Interface edits to an antibody Fv against a DUF2922 domain-containing protein

This site poses a mixed chemical problem. Hydrophobic side chains that favor burial lie beside an acidic helix residue and a polar, lysine-bearing loop, so a binder must cover the former without leaving the latter short of hydrogen-bond partners. The target is a DUF2922 domain-containing protein from Bacillaceae, possibly a single domain of it.

Target sequence: MDKVLELYFITADEKTAKIQIEDPVEPVDEAKVRAAMNEMIASQAFKNSAGPYVSAKEARLVATTKTTYLF

Starting Fv: VH: QVQLQQSGAELMKPGASVKISCKATGYTYKHSISEWVKQRPGHGLEWIGEIELHFSVKHYNEKFKGKATFTADKSSNTAYMQLSSLTSEDSAVYYCARVIVRSGIRMYYWGQGTSVTVSS VL: DIKMTQSPSSMYASLGERVTITCKASQDIRNNLNWFQQKPGKSPKTLIYRASKLADGVPSRFSGSGSGQDYSLTISSLEYEDMGIYYCLQYFTNLNTFGSGTKLEIK

This is the structural model for those sequences.
């Protein structure tokens, strides 16, 4: 099962930006995710057309299931 | 001390692809960025784009979308830029820079440059 | 995209003169601007971080100033070794932009 950790940040124009992490280490620890997102903000390596990201909004662990019907 | 080493000069034929490497040593920092810059003879510096090395988050100057592709190997602290479908307009020196933030300051460390020459 | 207008494109100055080079951004870049010097055949060298912070090992005759959209690099007393091409770079957004460069020559 392929899982993706989606990290959502607030940008300087009060909009949302997403960074997607493939194959996250499980189990996903909320405190570690929050710390990593704060580290990403402090690094200023992550930004968009409104500038550097300013705060963490949320994180989602997304799992995708596919069902195939052969005919 | 931070040091950057780029791969050596390349003589290329039109239509080929080339991959330039940029290895950094002398630091351990998770979210460093590699920025790529083009300079044709007698011309100014032109920003191609950047890659954040831990998550491979990339941004390209629109002019270079489809021309340049960034990758990274974080285990070796090496960034790569591939230039595709080479023409004589791609003949230039290509610089990488590693960007590290310390104490709120974005510090730039430059590689020595890689000369790419595309025959006519 | 943020446009950087750098001026002058080239200049001649005498030893000991005060030299000022400017960059104007098309929008507020919140001091997210560095200055670089490039000598012929060499990689760029960082002079100024974040509009005004002098990089380590750079002579104190170099200074940066400005805010918002308007930024300047000043050499208080020009020395022969200061000949070269000077560039600003904005990094406020995810799409960085160089100024066009200023070639500085000694007359």
């Amino acid at each position: 099962m392929d899982k993706v950790l989606e990290l959502y940040f607030i940008t300087a124009d009060e909009k949302t930006a997403k960074i997607q992490i493939e194959d996250p280490v499980e189990p996903v620890d909320e405190a570690k995710v929050r710390a990593a997102m704060n580290e990403m903000i402090a690094s200023q390596a992550f930004k968009n057309s409104a500038g550097p990201y300013v705060s963490a909004k949320e994180a989602r662990l997304v799992a995708t299931t596919k069902t195939t019907y052969l005919f | 001390q931070v040091q950057l080493q780029q791969s050596g000069a390349e003589l290329m034929k039109p239509g080929a692809s080339v991959k330039i490497s940029c290895k950094a040593t002398g630091y351990t920092y998770k979210h460093s960025i590699s920025e790529w810059v083009k300079q044709r003879p007698g011309h100014g510096l032109e920003w191609i784009g950047e890659i954040e090395l831990h998550f491979s988050v990339k941004h390209y100057n629109e002019k270079f979308k489809g021309k340049a592709t960034f990758t990274a190997d974080k285990s070796s602290n090496t960034a790569y830029m591939q230039l595709s479908s080479l023409t004589s307009e791609d003949s230039a020196v290509y610089y990488c820079a590693r960007v590290i933030v310390r104490s709120g300051i974005r510090m730039y460390y430059w590689g020595q440059g890689t000369s790419v020459t595309v025959s006519s | 995209d943020i446009k950087m207008t750098q001026s002058p494109s080239s200049m001649y100055a005498s030893l000991g003169e005060r030299v000022t080079i400017t960059c104007k951004a098309s929008q507020d870049i919140r001091n997210n601007l560095n200055w670089f010097q490039q000598k012929p055949g060499k990689s760029p060298k960082t002079l100024i971080y974040r509009a005004s912070k002098l990089a380590d090992g750079v002579p104190s005759r170099f200074s940066g100033s400005g805010s918002g959209q308007d930024y300047s690099l000043t050499i208080s007393s020009l020395e022969y070794e200061d000949m070269g091409i000077y560039y600003c770079l904005q990094y406020f957004t995810n799409l960085n932009t160089f100024g066009s460069g200023t070639k500085l020559e000694i007359k």

All structures are computed, and every statement about binding rests on assessing those models, not on measurement. Binder residues are prefixed HC (heavy chain) or LC (light chain) and numbered sequentially along each chain; unprefixed residues belong to the target. The parent is the best design so far.

Initially, the HC loops face strand residue I21, helix residues E39, M40 and S43, and the loop from Q44 to K47. CDR-L3 follows that loop onward from K47 to P52.

1. Provided HC I33F and LC F92D are both present, the binder's hold is predicted to loosen. In the parent, HC I33 in CDR-H1 rests against A45, and LC F92 in CDR-L3 covers A50, G51 and P52. The variant has no reliable pose. Crowding near A45 or a carboxylate on a nonpolar surface could each be responsible. Neither edit is kept.

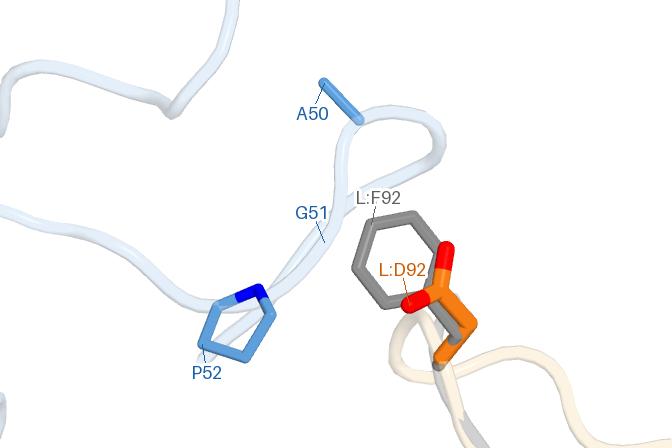
LC F92D near A50, G51 and P52, with the variant overlaid on the parent's pose; in all close-ups the old side chain is gray, the new one orange and target residues blue. Each close-up shows one of several predicted models, with close polar atoms joined by dashes; the text counts only contacts that most of the models share.

2. HC F55Y, in CDR-H2, makes the Fv bind better in the model. Both rings lie against I21, M40 and F46. Elsewhere, HC G104 gains a backbone hydrogen bond to Q44 and HC K30 packs against E39, while HC H31 leaves M40 and HC V101 leaves S43. The hydroxyl has no evident partner, so the benefit may come from slight reseating of the HC loops. This variant becomes the parent.

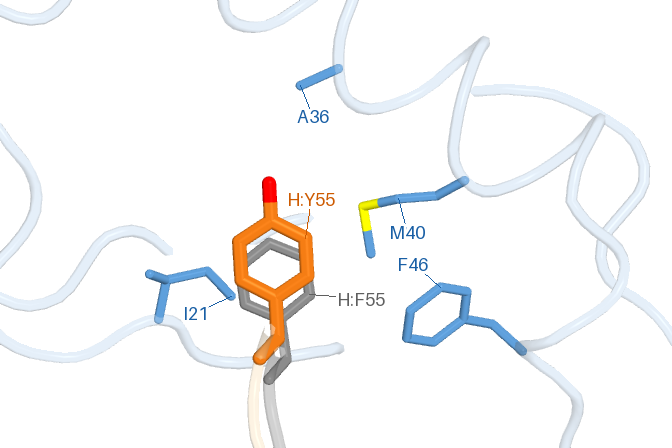
HC F55Y with I21, A36, M40 and F46.

3. Binding is evaluated for HC E52T, which hurts it in the prediction. This CDR-H2 position touches F46 with either side chain, and the only loss is in the other chain, between LC F92 and G51. The contacts do not readily explain the decline. HC E52 stays.

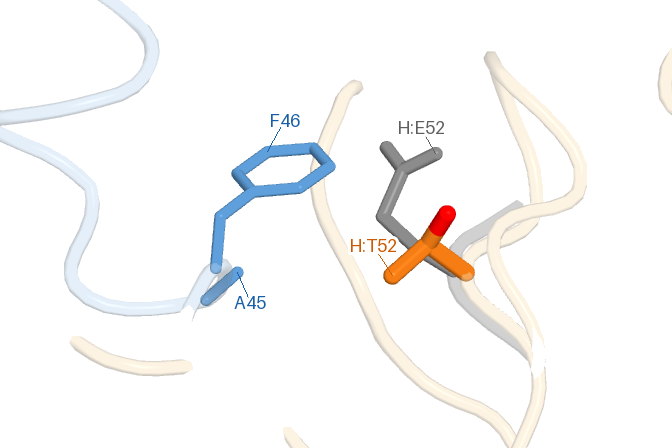
HC E52T with A45 and F46.

4. LC F92W with LC N96I is expected to leave affinity about intact. The larger indole keeps G51 and P52 and trades A50 for A12, while LC position 96 only grazes K47 with either residue. LC R30 gains a salt bridge to D13, but LC T93 loses its backbone hydrogen bond to K47. These changes may offset one another, and the parent is retained.

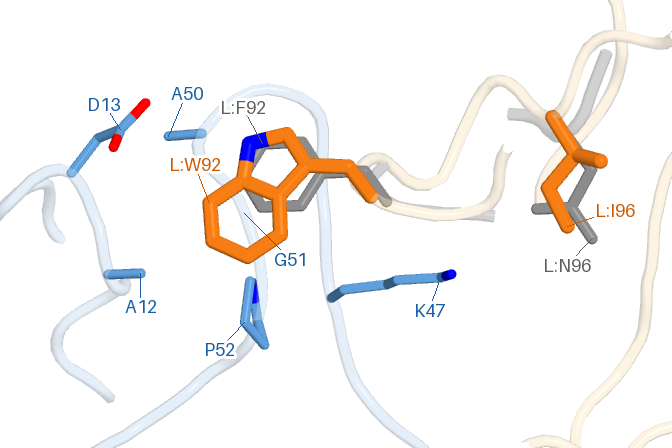
LC F92W and LC N96I with A12, D13, K47, A50, G51 and P52.

5. If we introduce LC T93V and LC N94T, the model shows tighter binding. LC V93 still packs against S49 but lacks the earlier backbone hydrogen bond to K47. LC T94 keeps the main-chain pairing with N48, extends it to S49 and hydrogen-bonds to K47. HC H59 and LC N96 also gain bonds to K47, while LC Y91 loses its bond there and LC F92 leaves G51. These adjacent β-branched residues may favor an extended CDR-L3 that fits the target loop. Both are carried forward.

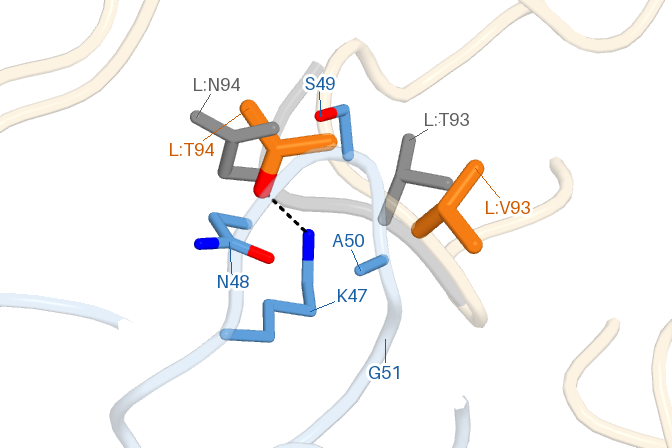
LC T93V and LC N94T with K47, N48, S49, A50 and G51.

6. With HC G104A and LC F92T, the Fv is predicted to bind far more weakly than the parent. HC A104 in CDR-H3 preserves the backbone bond to Q44, but LC T92 gives up P52 and merely brushes K47 and N48. The bonds from HC H59 and LC T94 to K47 disappear, and one forms from the LC V93 backbone. Losing the ring against proline is a plausible cause, though the added methyl in CDR-H3 may contribute. The parent stands.

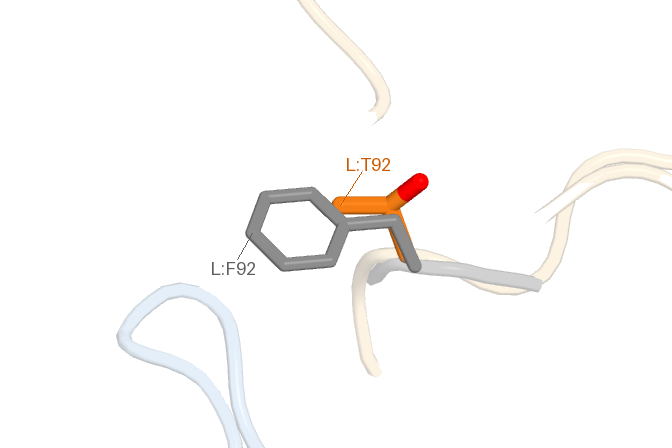
LC F92T, with the parent overlaid on the variant's pose and no target residue near enough to draw.

7. Provided LC V93H is present, the modelled hold loosens. Histidine keeps the S49 packing and adds hydrogen bonds involving the backbone to K47 and S49, and LC Y91 regains its bond to K47. However, LC F92 leaves P52, and LC T94 loses both its K47 bond and its pairing with N48. The new bonds apparently come at the expense of a better loop arrangement, so valine stays.

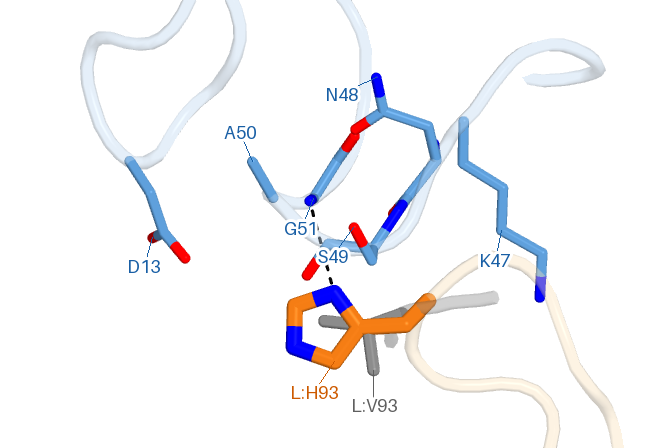
LC V93H with D13, K47, N48, S49, A50 and G51.

8. HC Y55V and HC V57I together make the Fv bind much worse in the model. In the parent, these CDR-H2 residues share the hydrophobic patch, HC Y55 on I21 and M40, and HC V57 on I19 and F46. The variant cannot be placed with confidence. Valine is probably too short to replace the ring, although the isoleucine is not tested alone. Both edits are dropped.

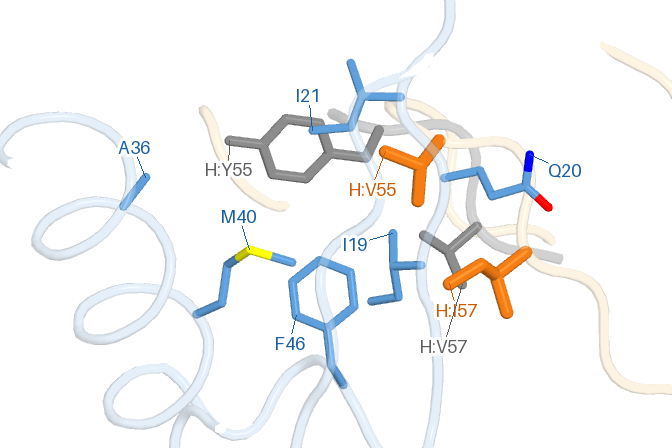
HC Y55V and HC V57I with I19, Q20, I21, A36, M40 and F46.

9. Binding is evaluated for HC E50S, which is computed to weaken it. The CDR-H2 glutamate lies at the edge of contact with K47, whereas serine makes no consistent target contact. Packing on E39 also passes from HC K30 to HC H31. A nearby negative charge may help accommodate the lysine even without a close salt bridge. HC E50 is retained.

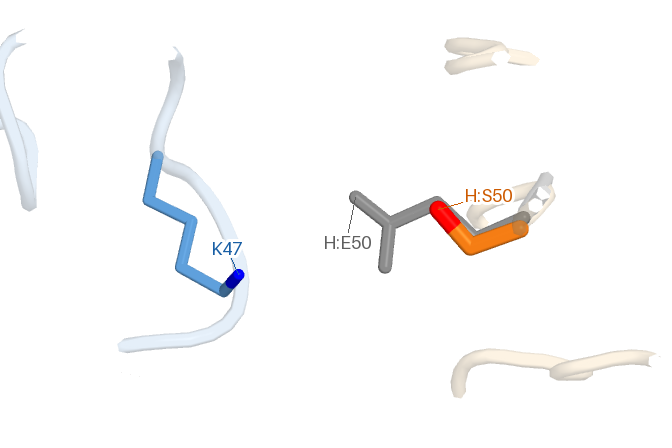
HC E50S with K47.

10. HC K30H with HC Y55R is expected to lower affinity sharply. The parent's HC K30, in CDR-H1, forms a salt bridge with E39, and HC Y55 covers I21 and M40. No dependable pose emerges for the variant. A mostly neutral histidine would replace the lysine poorly, and arginine would bring charge to a hydrophobic patch, so either may be at fault. Neither is kept.

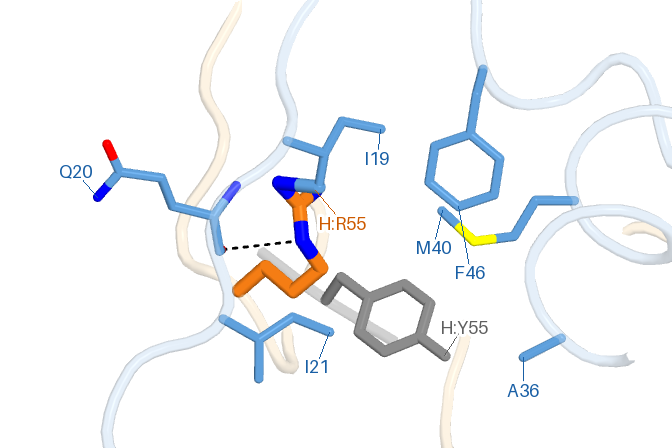
HC Y55R with I19, Q20, I21, A36, M40 and F46.

11. If we introduce HC M107E and LC T94N, the prediction is much looser binding. HC position 107, in CDR-H3, has no stable target contact before or after. LC N94 still pairs with N48, but lacks threonine's hydrogen bond to K47 and main-chain pairing with S49. The backbones of LC Y91 and LC V93 bond to K47 instead. This fits a preference for threonine, although the new glutamate could disturb the Fv itself. The parent is unchanged.

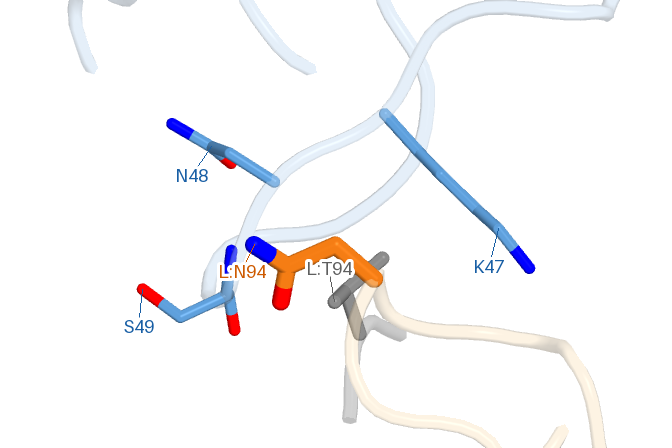
LC T94N with K47, N48 and S49.

12. Carrying HC R106I and LC F92G, the Fv binds far more weakly than the parent in the model. The edits remove a CDR-H3 positive charge near K47 and the ring that rests on P52, and the resulting pose is too uncertain to read. Any relief of charge repulsion seems outweighed, perhaps by lost packing and a more flexible CDR-L3. Both edits are discarded.

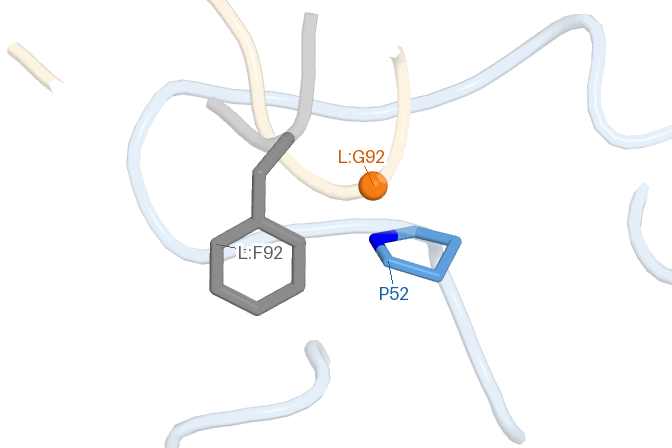
LC F92G with P52.

13. Provided HC H31Y and LC Y91D are present, the hold is predicted to tighten. In CDR-H1, histidine touches S43 and F46; tyrosine keeps both, reaches M40 and E39, and hydrogen-bonds to E39. LC position 91 remains marginal to K47, though aspartate offers a complementary charge. New packing joins HC Y55 to F46, HC V101 to A45 and HC R106 to K47, while HC V57 leaves F46 and HC H59 loses its K47 bond. The contacts point to the tyrosine, but the edits are not separated. Both enter the parent.

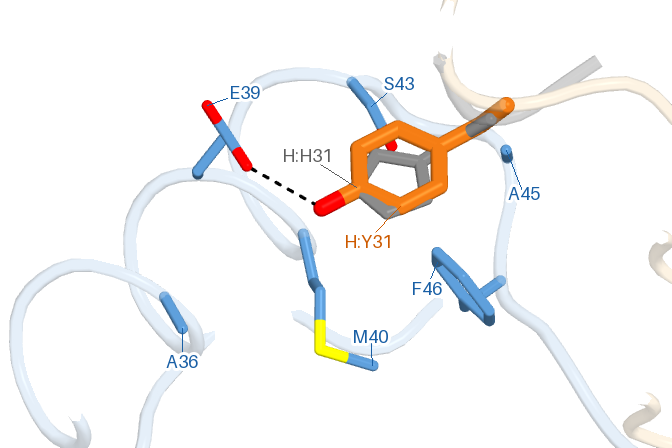
HC H31Y with A36, E39, M40, S43, A45 and F46.

14. HC E52V with LC F92W leaves modelled binding about the same. Valine touches F46 as glutamate does, and tryptophan keeps P52 while adding A12. HC V57 replaces HC Y55 against F46. LC position 92 again appears to accept a larger aromatic, and the charge at HC position 52 seems dispensable in this combination. The parent is retained.

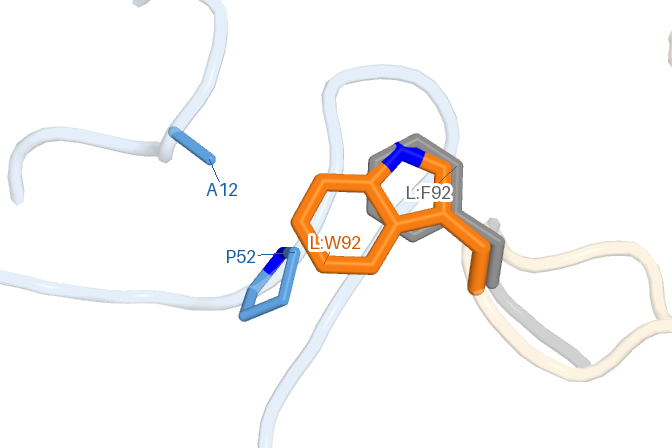
LC F92W with A12 and P52.

15. Binding is evaluated for HC G104H and LC V93N, which hurt it greatly in the prediction. HC H104 packs against Q44 and hydrogen-bonds to it in place of glycine's backbone bond. LC N93 keeps S49 and, like LC D91, gains a backbone bond to K47. Meanwhile LC F92 leaves P52, LC T94 unpairs from N48 and LC N96 releases K47. The resemblance to variant 7 suggests a similar CDR-L3 disturbance, though losing the glycine may also matter. Neither edit is kept.

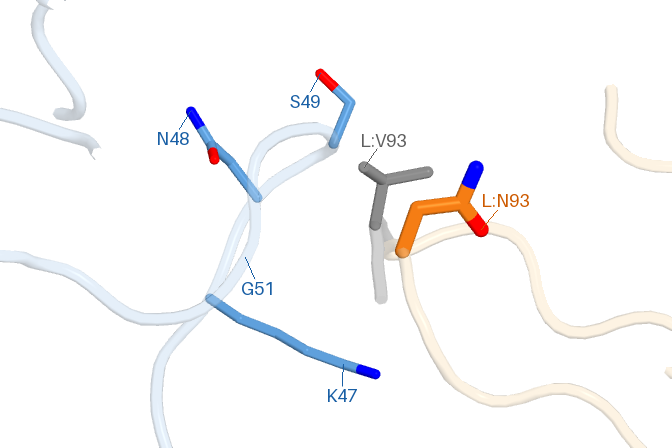
LC V93N with K47, N48, S49 and G51.

16. HC Y55F with LC D91Y, both reversions, is expected to lower affinity. Phenylalanine still covers I21, M40 and F46, and LC position 91 stays on the fringe of K47. HC V101 loses A45, and HC R106 no longer packs against K47. The result agrees with variant 2 but leaves the aspartate's own contribution unresolved. The parent stands.

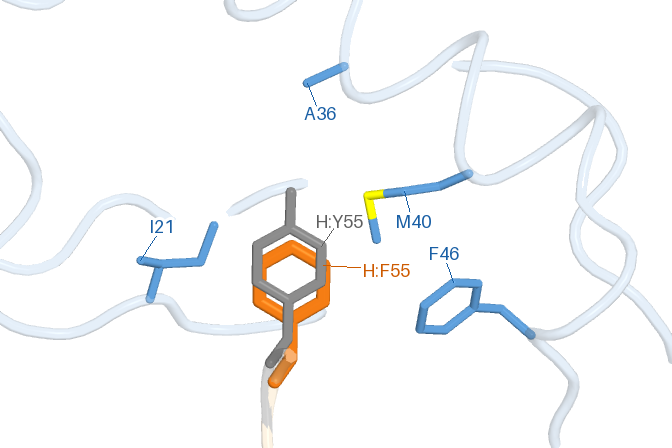
HC Y55F with I21, A36, M40 and F46.

17. If we introduce LC N96E, the model shows looser binding. A hydrogen bond from this CDR-L3 position to K47 becomes a salt bridge with added packing. HC E50 also forms a salt bridge to K47, and HC H59 bonds to its backbone. Yet in CDR-H3, HC G104 loses Q44, HC R106 loses its K47 packing and HC V101 shifts from A45 to S43. Those losses, and the cost of burying another carboxylate, may outweigh the ion pairs. LC N96 stays.

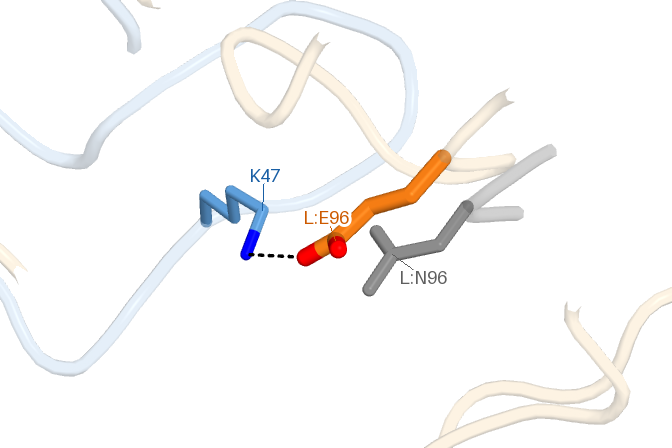
LC N96E with K47.

The best design is variant 13, which carries HC H31Y, HC F55Y, LC Y91D, LC T93V and LC N94T. It is predicted to bind far better than the starting Fv, with moderate confidence in the modelled interface.

Final Fv: VH: QVQLQQSGAELMKPGASVKISCKATGYTYKYSISEWVKQRPGHGLEWIGEIELHYSVKHYNEKFKGKATFTADKSSNTAYMQLSSLTSEDSAVYYCARVIVRSGIRMYYWGQGTSVTVSS VL: DIKMTQSPSSMYASLGERVTITCKASQDIRNNLNWFQQKPGKSPKTLIYRASKLADGVPSRFSGSGSGQDYSLTISSLEYEDMGIYYCLQDFVTLNTFGSGTKLEIK

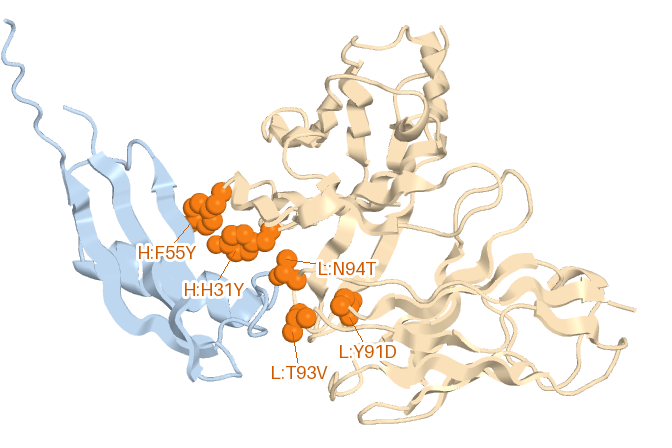
The final complex, with the target pale blue, the binder pale orange and side chains that differ from the start shown as orange spheres.

The predictions favor aromatic cover for I21, M40 and F46, with tyrosine at HC 55 and probably at HC 31, where it also bonds to E39 beside the HC K30 salt bridge. Along the target loop, they favor compact LC V93 and LC T94 against S49 and N48, phenylalanine or tryptophan at LC 92 against P52, and glycine at HC 104 beside Q44. K47 appears best served by a neutral hydrogen-bond partner at LC 96, with HC E50 nearby.

The models disfavor threonine at HC 52, histidine at LC 93 and glutamate at LC 96. Small or charged replacements for the rings at HC 55 and LC 92 also look unfavorable, although that evidence comes from paired edits. An added hydrogen bond or salt bridge is not expected to help here when it displaces the neighboring loop contacts.